The target is a type II toxin-antitoxin system VapC family toxin from Armatimonas sp., or possibly one domain of it.

Target sequence: MSVLERGGTSALTLTLKLSALPDSQIVTTIISYEEQCKGWLAKTSREKDEVLIRAYLQLGQHLEIYAGMTVLPYDAAAYTIFQELQAQKLRVGTQDLKIAAIVLVNGATLLTRNTQDFSRVPNLNFADWTA

Starting minibinder: SLSALGQLAMGYIAVVHRDLPEPPEPEEPLTPAERAAIGEEIFRDAWAVVSRETGSTAPPTEADRAQARKYFDTLSDGQLERLAAVIRERAAQ

Predicted starting complex, target first:
């Protein structure tokens, strides 16, 4: 669910903080794209009639949004860091570890509301800008 | 656009590089009154942006204003002026 769809103070804070950055510094990861795709494929295989039509329209919008963004890859360097993290048995989900590895390789800060899980990853910079 | 930012925020998985150059500071420090006036301008414009994107007609509360002022107090004079310019432009779209 979008923070902007909730309205009010959370959307204001996120808007203010993101607006202070050049758009080129606001990026995503290929793992985030993969998770979104899994969600939309589940909807398009399950829904009917008008809901199905809207689901395909939203899938098309999803493609356009990601095509306009910098998407950080899961490359060999990220894979190496992922293997190091996995060996530490941190009780963090596999997909979240892949995201963390990409973020670490790039020296970036992860923006997430899931601060509990990501707090377990050593040296990861993260924040919840909706708080 | 804010629609793109809204879609990004849906997953709360956005990566921000840390190497942002600091904006230039004004020649003279802003007075507290000048900072307050700039803060009010930012708040008005940001509320207009959020209201437009969410479809809300709700007026802001004092809690909304207080949270915004708390954030503004963490910014240098130069950062505050840059934010005002950026938000003004977004509100005008």
């Amino acid at each position: 669910m979008s923070v902007l769809e909730r309205g009010g103070t959370s959307a204001l804070t996120l808007t203010l903080k993101l607006s202070a950055l050049p758009d080129s510094q606001i990026v995503t990861t290929i793992i985030s794209y993969e998770e979104q795709c899994k969600g939309w494929l589940a909807k398009t295989s399950r829904e009917k009639d008008e809901v199905l039509i809207r689901a395909y329209l939203q899938l098309g919008q999803h493609l356009e949004i990601y095509a306009g963004m910098t998407v950080l890859p899961y490359d060999a360097a990220a894979y190496t860091i992922f293997q190091e993290l996995q060996a530490q048995k941190l009780r963090v989900g596999t997909q979240d570890l892949k995201i963390a590895a990409i973020v670490l390789v790039n020296g970036a800060t992860l923006l997430t509301r899931n601060t509990q899980d990501f707090s377990r990853v050593p040296n990861l910079n993260f924040a919840d800008w909706t708080a | 656009s804010l629609s793109a930012l809204g879609q990004l925020a849906m997953g709360y998985i956005a990566v921000v590089h840390r190497d942002l150059p600091e904006p230039p500071e004004p020649e003279e420090p802003l007075t507290p009154a000048e900072r307050a006036a700039i803060g009010e301008e930012i708040f008005r414009d940001a509320w207009a942006v959020v209201s437009r994107e969410t479809g809300s007609t709700a007026p802001p509360t004092e809690a909304d204003r207080a949270q915004a002022r708390k954030y503004f107090d963490t910014l240098s004079d130069g950062q505050l002026e840059r934010l005002a310019a950026v938000i003004r432009e977004r509100a005008a779209q």

Every structure and binding effect described here comes from computation, not experiment.

## Mutant 1: Met10Phe

Met10, in the binder's first helix, only grazes target Met1. Would Met10Phe bind any differently from the starting design, our initial parent?

Prediction: No, essentially no differently. The ring merely brushes target Gln36, apparently finding little to pack against. The parent stays.

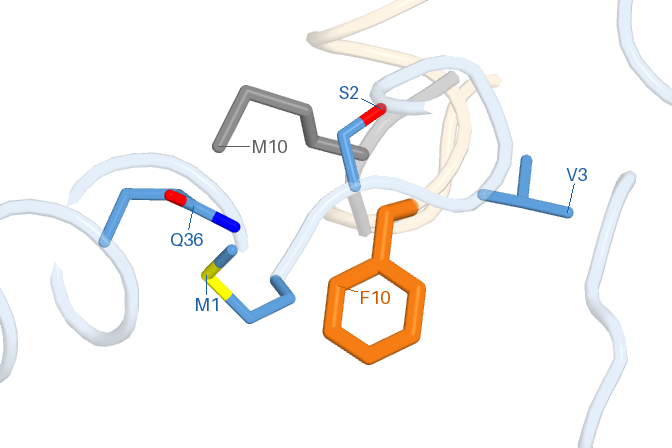
Met10Phe near target Met1 and Gln36, with the old side chain gray, the new one orange and target residues blue. Here and below, any dashes link polar atoms that lie close in one sampled model; the discussion ignores those that don't recur across predictions.

## Mutant 2: Ala14Met/Arg18Pro

Ala14, on the binder's strand, lightly touches target Val27 and Thr109 through Leu111. Loop residue Arg18 has no steady contact. Is Ala14Met/Arg18Pro better, worse or a tie?

Prediction: Worse, and dropped. The model cannot place the binder confidently, so contacts offer no explanation. Methionine might crowd the strand, or proline might constrain the loop.

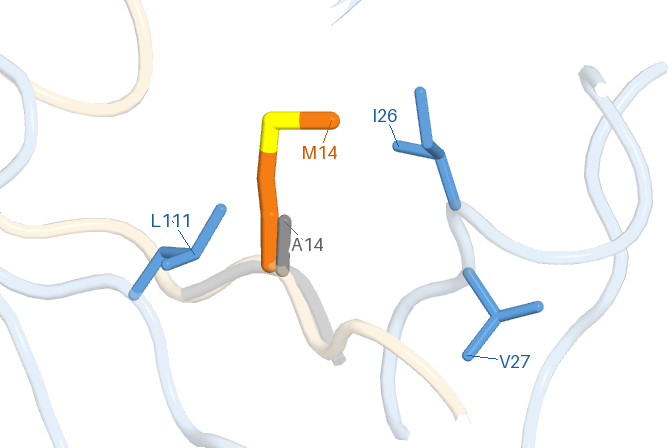
Ala14Met with target Ile26, Val27 and Leu111.

## Mutant 3: Leu5Phe/Tyr12Ser

Leu5, in the binder's first helix, grazes target Leu4 and Leu18, while loop residue Tyr12 rests against target Thr112. How does Leu5Phe/Tyr12Ser affect binding?

Prediction: It doesn't, really. Phe5 meets target Ile26 and Met69, and Ser12 forms a backbone hydrogen bond with target Thr28. These may just offset the lost tyrosine packing. The parent stays.

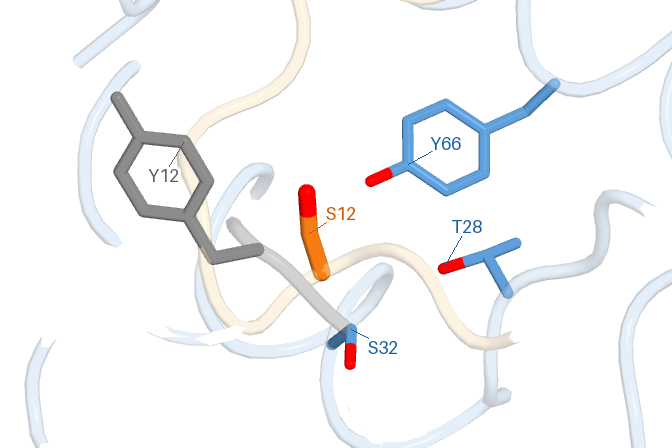
Tyr12Ser near target Thr28, Ser32 and Tyr66, with the old binder overlaid on the new pose.

## Mutant 4: Leu2Met/Leu5Tyr

Binder Leu2 has no steady partner, and Leu5 only skims target Leu4 and Leu18. Would Leu2Met/Leu5Tyr change how strongly the binder holds on?

Prediction: No, not appreciably. Met2 reaches target Ile65, Tyr5 meets target Ala11 and Leu14, and binder Leu8 picks up target Leu111. Extra packing from this first helix seems to count for little, and neither edit is kept.

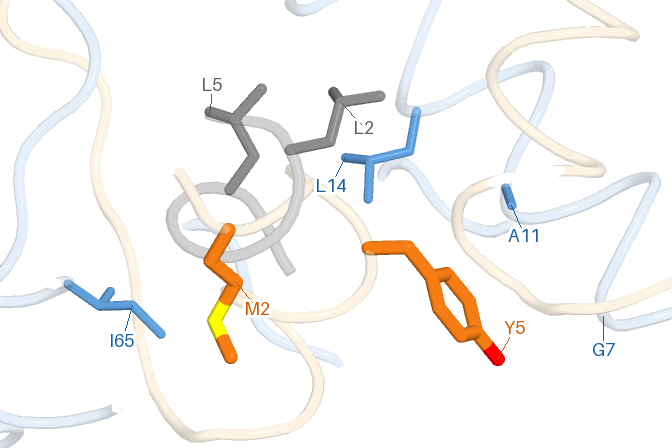
Leu2Met/Leu5Tyr near target Ala11, Leu14 and Ile65, with the old binder overlaid on the new pose.

## Mutant 5: Val15Asn/Val50Tyr

Val15, on the binder's strand, brushes target Gln25, Ala108 and Thr109. Val50, in the second helix, sits against target Ala11 and Leu12. Better, worse or a tie for Val15Asn/Val50Tyr?

Prediction: Far worse, with no reliable pose, so the parent stays. Asparagine may be too polar for the strand, or tyrosine too bulky between the helices, but the pair cannot be separated.

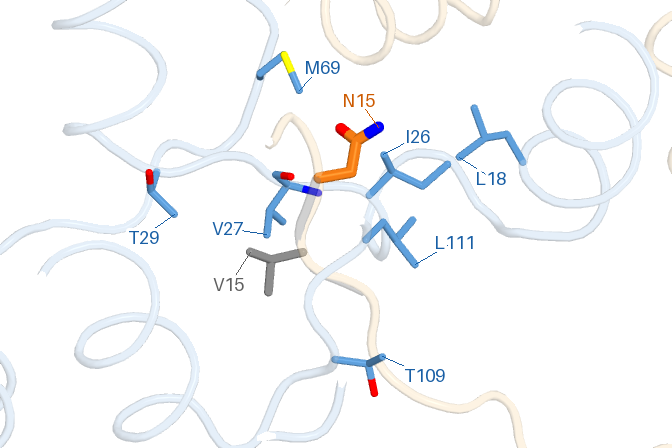
Val15Asn among target Leu18, Val27, Thr109 and Leu111.

## Mutant 6: Tyr71Phe

Tyr71, in the binder's third helix, lies against target Leu16 and Lys17. What does Tyr71Phe do to binding?

Prediction: It helps, and this becomes the parent. Phe71 keeps both contacts and adds target Ala20. Without its hydroxyl, the ring probably suits this largely nonpolar patch better. The pose also shifts: binder Tyr12 trades target Thr112 for Ser32, and binder Val50 and Gln67 lose some packing.

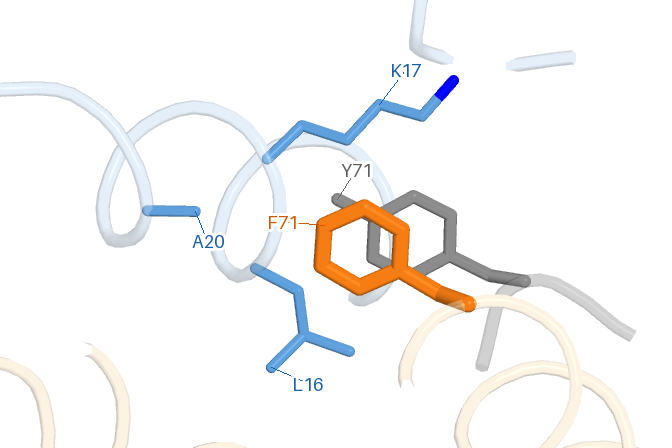
Tyr71Phe against target Leu16, Lys17 and Ala20.

## Mutant 7: Leu2Gln/Ala14Tyr

Binder Leu2 still lacks a steady contact, while Ala14 now pairs backbone to backbone with target Val27. Would Leu2Gln/Ala14Tyr bind differently from the parent?

Prediction: Yes, more weakly, so it is dropped. Gln2 only grazes target Glu64 and Ile65. Tyr14 reaches target Ser32, Ile99 and Leu110, but the pose shifts and binder residues 12 to 14 lose backbone hydrogen bonds to target Thr28, Leu111 and Val27. The big ring plausibly pries the strand out of place.

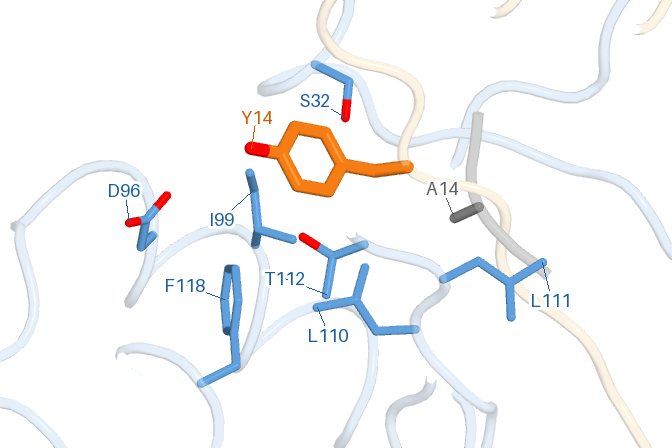
Ala14Tyr near target Ser32, Ile99 and Leu110, with the old binder overlaid on the new pose.

## Mutant 8: Arg18Lys

Arg18, in the loop after the binder's strand, just reaches target Gln25. Is Arg18Lys better, worse or a tie?

Prediction: A tie, and the parent stays. Lysine brushes target Ser24 and Gln25, and binder Arg82 gains a hydrogen bond to the backbone of target Ala20. So light a contact probably tolerates either side chain.

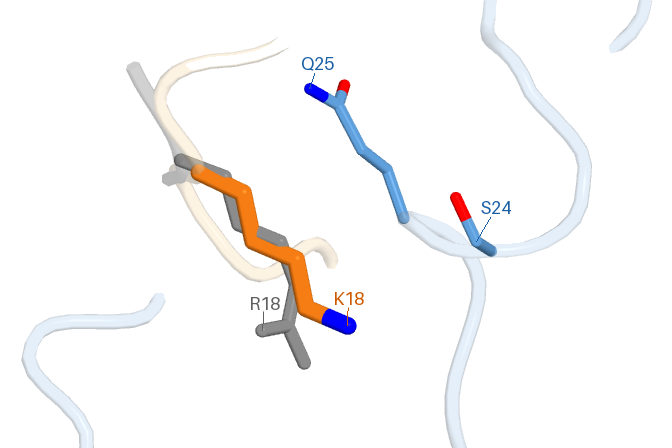
Arg18Lys beside target Ser24 and Gln25.

## Mutant 9: Ala46Arg

Ala46, in the binder's second helix, nestles against target Leu16. How is binding affected by Ala46Arg?

Prediction: Negatively, and the edit is dropped. Arginine keeps target Leu16, adds Thr15 and hydrogen bonds to Ser19. However, binder Val50, Phe71 and Val86 lose their packing with target Thr15, Ala20 and Ser19, respectively. The long side chain likely wedges apart helices that alanine lets sit close.

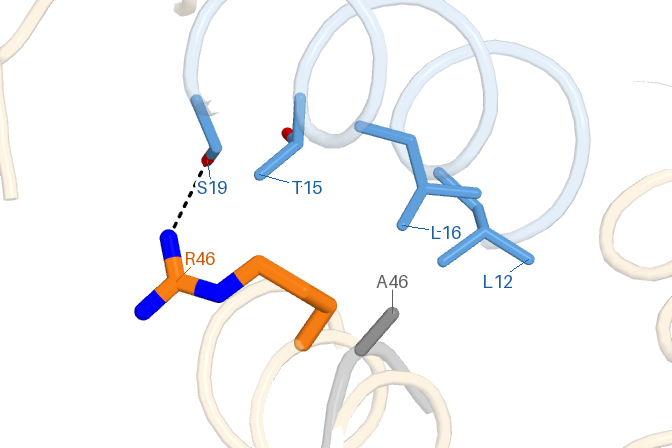
Ala46Arg facing target Thr15, Leu16 and Ser19.

## Mutant 10: Val16Asn/Ile87Asn

Val16, just past the binder's strand, shares a backbone hydrogen bond with target Gln25 and packs against Gln25 and Val27. Ile87, in the fourth helix, grazes target Thr15 and Ser19. Would Val16Asn/Ile87Asn alter binding?

Prediction: Yes, it weakens, so the parent stays. Asn16 loses the packing with target Gln25. Asn87 hydrogen bonds to target Ser19, but binder Arg90 stops doing so, and Phe71 loses target Ala20. The mutant seems to give up packing merely to exchange one hydrogen bond for another.

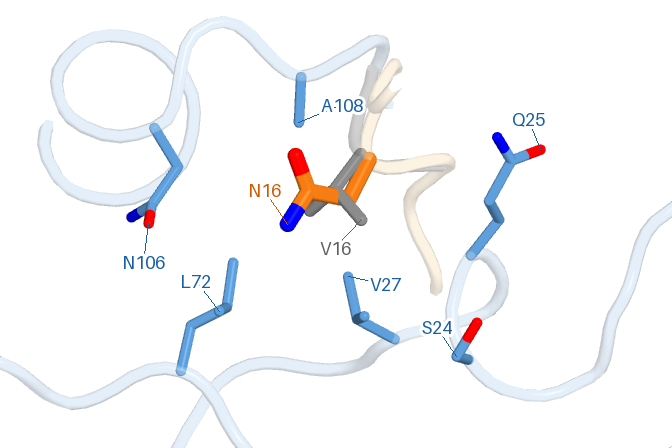
Val16Asn beside target Gln25 and Val27.

## Mutant 11: Leu5Met/Phe71Tyr

Binder Leu5 has no steady contact in this parent, while Phe71 covers target Leu16, Lys17 and Ala20. Better, worse or a tie for Leu5Met/Phe71Tyr?

Prediction: Worse, and dropped. The pose shifts and the first helix gains contacts, including Met5 with target Leu4, but Tyr71 lets go of target Ala20. Since this reverses mutant 6, the restored hydroxyl is the likely cause.

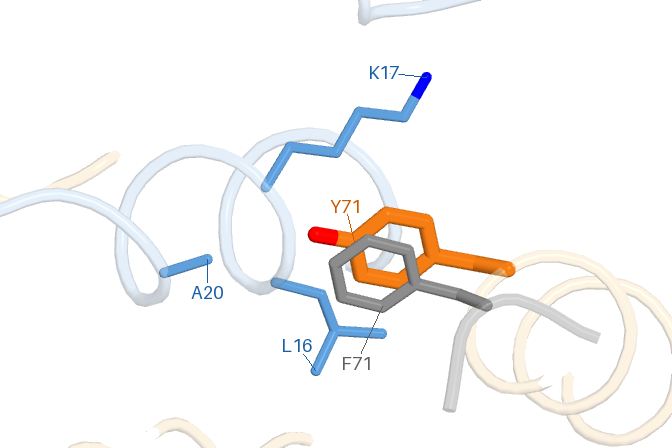
Phe71Tyr against target Leu16, Lys17 and Ala20.

## Mutant 12: His17Asn/Leu20Asp

In the binder's loop, His17 skims target Gly107, and Leu20 leans on target Pro22 and Gln25. How does binding respond to His17Asn/Leu20Asp?

Prediction: Positively, and both edits enter the parent. Asn17 has no steady contact. Asp20 keeps target Pro22 and hydrogen bonds to Ser24 and Gln25, while binder Arg82 gains contacts with target Ala20 and Pro22. A carboxylate plausibly suits this polar loop, though neither edit is tested alone.

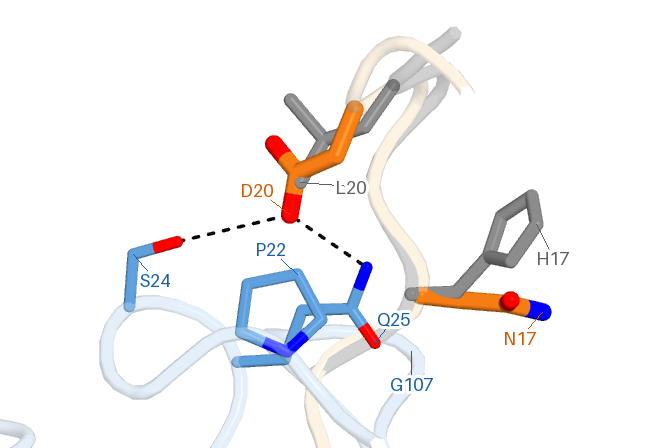
His17Asn/Leu20Asp with target Pro22, Ser24, Gln25 and Gly107.

## Mutant 13: Val16Gly/Thr61Gln

Binder Val16 bonds to the backbone of target Gln25 and rests against Gln25 and Val27. Loop residue Thr61 has no steady contact. Would Val16Gly/Thr61Gln bind any differently?

Prediction: Yes, more weakly, and it is dropped. Gly16 retains only the backbone bond, Gln61 finds no partner, and binder Trp47 loses target Gly8. As in mutant 10, valine's packing appears to matter, and glycine may also loosen the loop.

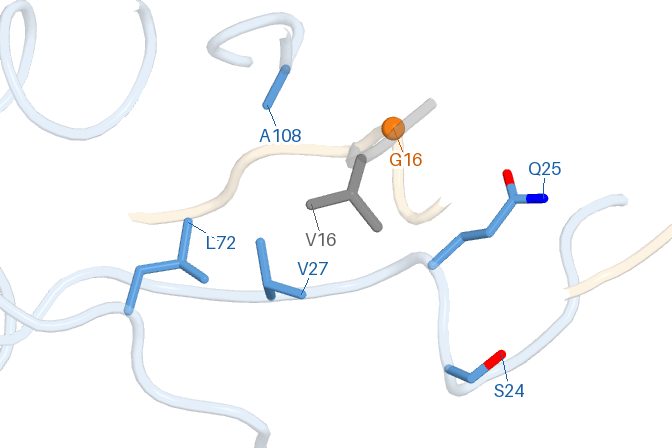
Val16Gly beside target Gln25 and Val27.

## Mutant 14: Ala14Val/Val15Leu

On the binder's strand, Ala14 and Val15 pair with the backbones of target Val27 and Thr109. Val15 also contacts target Leu21, Leu111 and Trp129. Is Ala14Val/Val15Leu better, worse or a tie?

Prediction: Better, making it the new parent. Both backbone bonds survive, Val14 adds packing with target Val27 and Val103, and Leu15 keeps the same partners. Modest nonpolar growth probably fills space without displacing the strand, although the credit cannot be divided between the edits.

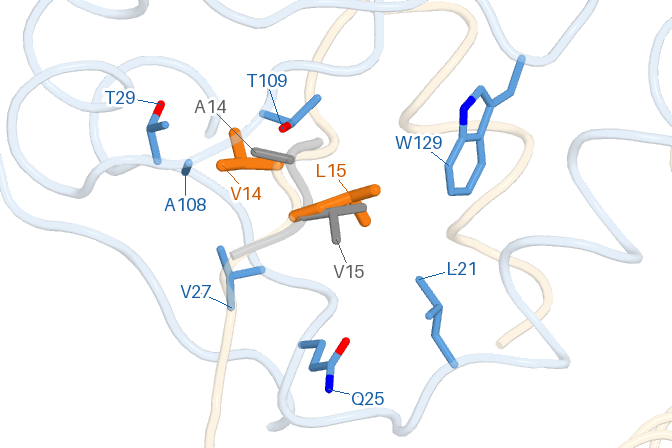
Ala14Val/Val15Leu among target Leu21, Val27, Thr109 and Trp129.

## Mutant 15: Arg18Glu

Binder Arg18 now lies against target Ser24 and Gln25. How does Arg18Glu affect binding?

Prediction: Hardly at all, so the parent stays. Glutamate keeps both contacts and adds a backbone hydrogen bond with target Gln25, while binder Asp20 loses its bond to that residue. Together with mutant 8, this suggests that charge matters little here.

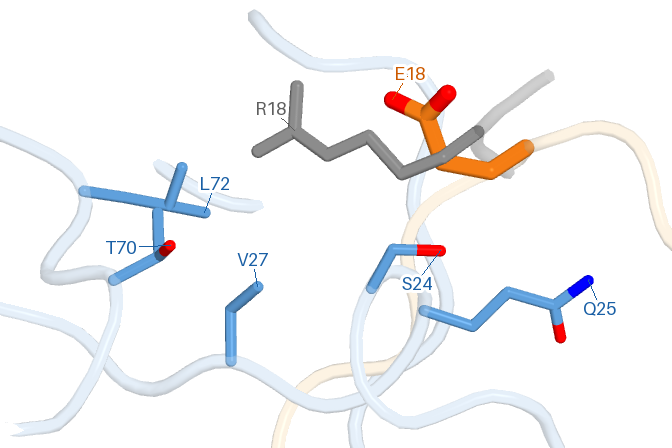
Arg18Glu beside target Ser24 and Gln25.

## Mutant 16: Asp64Ala

Asp64, in the binder's third helix, hydrogen bonds to target Thr9. Would Asp64Ala change binding strength?

Prediction: No, essentially not, and the edit is left out. Ala64 packs against target Thr9 instead. Binder Gln67 loses its hydrogen bond to target Thr13 and Trp47 loses target Gly8, but new packing by binder Val50, Gln67 and Ile87 may compensate.

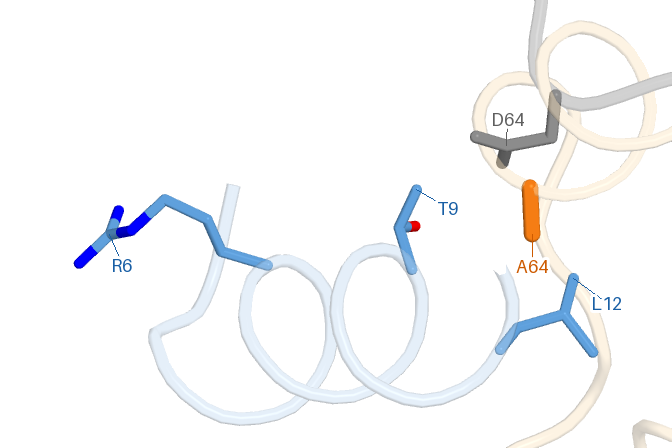
Asp64Ala near target Arg6, Thr9 and Leu12.

## Mutant 17: Asp20Leu/Thr54Val

Binder Asp20 touches target Pro22 and hydrogen bonds to Ser24 and Gln25. Thr54, in the second helix, grazes target Gly7 and Ala11. Better, worse or a tie for Asp20Leu/Thr54Val?

Prediction: Worse, and dropped. Leu20 keeps only target Pro22, and Val54 has no steady contact. Losing the hydrogen bonds is the likelier cause, in line with mutant 12, though Thr54Val may contribute.

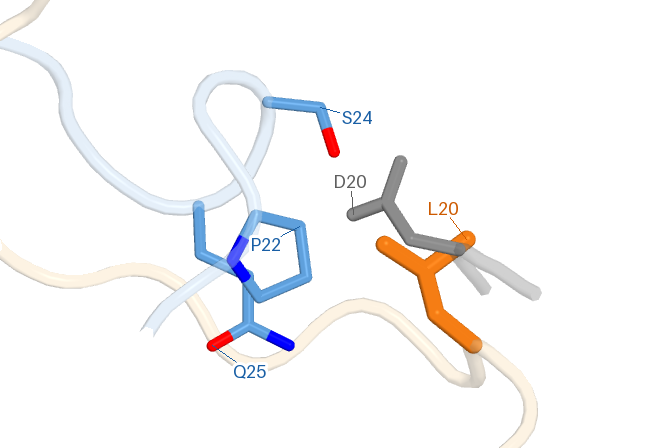
Asp20Leu beside target Pro22, Ser24 and Gln25.

## Mutant 18: Leu8Ile/Phe71Ala

Leu8, in the binder's first helix, has no steady contact, while Phe71 spans target Leu16, Lys17 and Ala20. What does Leu8Ile/Phe71Ala do to binding?

Prediction: It weakens it greatly, and the parent stays. Ile8 reaches target Leu14, but Ala71 loses all steady contact, and binder Trp47 loses target Gly8. Removing the ring probably leaves a gap against the target's helix, which fits the other results at position 71.

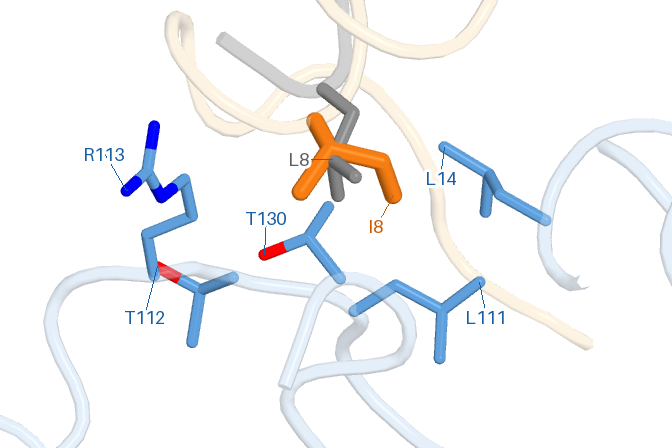
Leu8Ile near target Leu14, Leu111 and Thr112.

## What this target wants

The best design is mutant 14, carrying Ala14Val/Val15Leu/His17Asn/Leu20Asp/Tyr71Phe. It is predicted to bind far better than the starting design, with a confidently modelled interface.

Final sequence: SLSALGQLAMGYIVLVNRDDPEPPEPEEPLTPAERAAIGEEIFRDAWAVVSRETGSTAPPTEADRAQARKFFDTLSDGQLERLAAVIRERAAQ

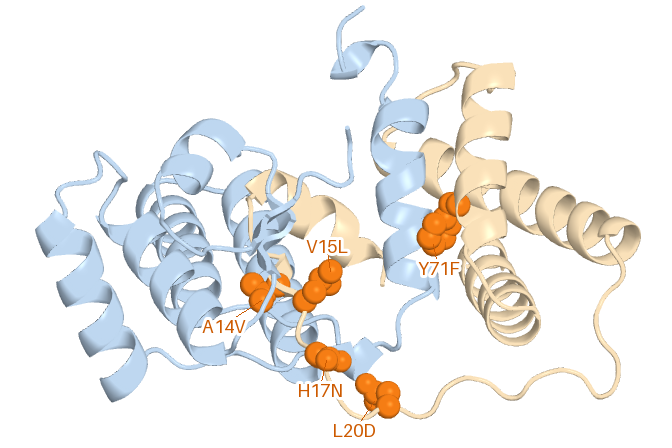
The final complex, with the target pale blue, the binder pale orange and side chains that differ from the start as orange spheres.

The predictions favor a two-part grip. First, binder residues 12 to 16 make backbone hydrogen bonds with target Gln25, Val27, Thr28, Thr109 and Leu111. Medium-sized nonpolar side chains suit this stretch: Ile13, Val14, Leu15 and Val16. Just beyond it, Asp20 offers hydrogen bonds to target Ser24 and Gln25.

Second, the binder's helices cradle the target helix running from Gly8 to Ala20. The clearest preference is phenylalanine at binder position 71, followed by keeping position 46 small. Binder Phe43, Trp47, Val50, Phe72, Leu83 and Val86 supply further packing, and Arg90 hydrogen bonds to target Ser19, though none is tested alone. The charge at binder positions 18 and 64 seems negotiable, and added contacts from the first helix bring no evident gain.

The predictions argue against tyrosine or alanine at binder position 71 and arginine at 46. Less certainly, since these edits come in pairs, they discourage large side chains at 14 or 50, asparagine at 15 or 16, glycine at 16 and leucine at 20. Above all, avoid new contacts that cost the strand its backbone pairing or the helices their close fit.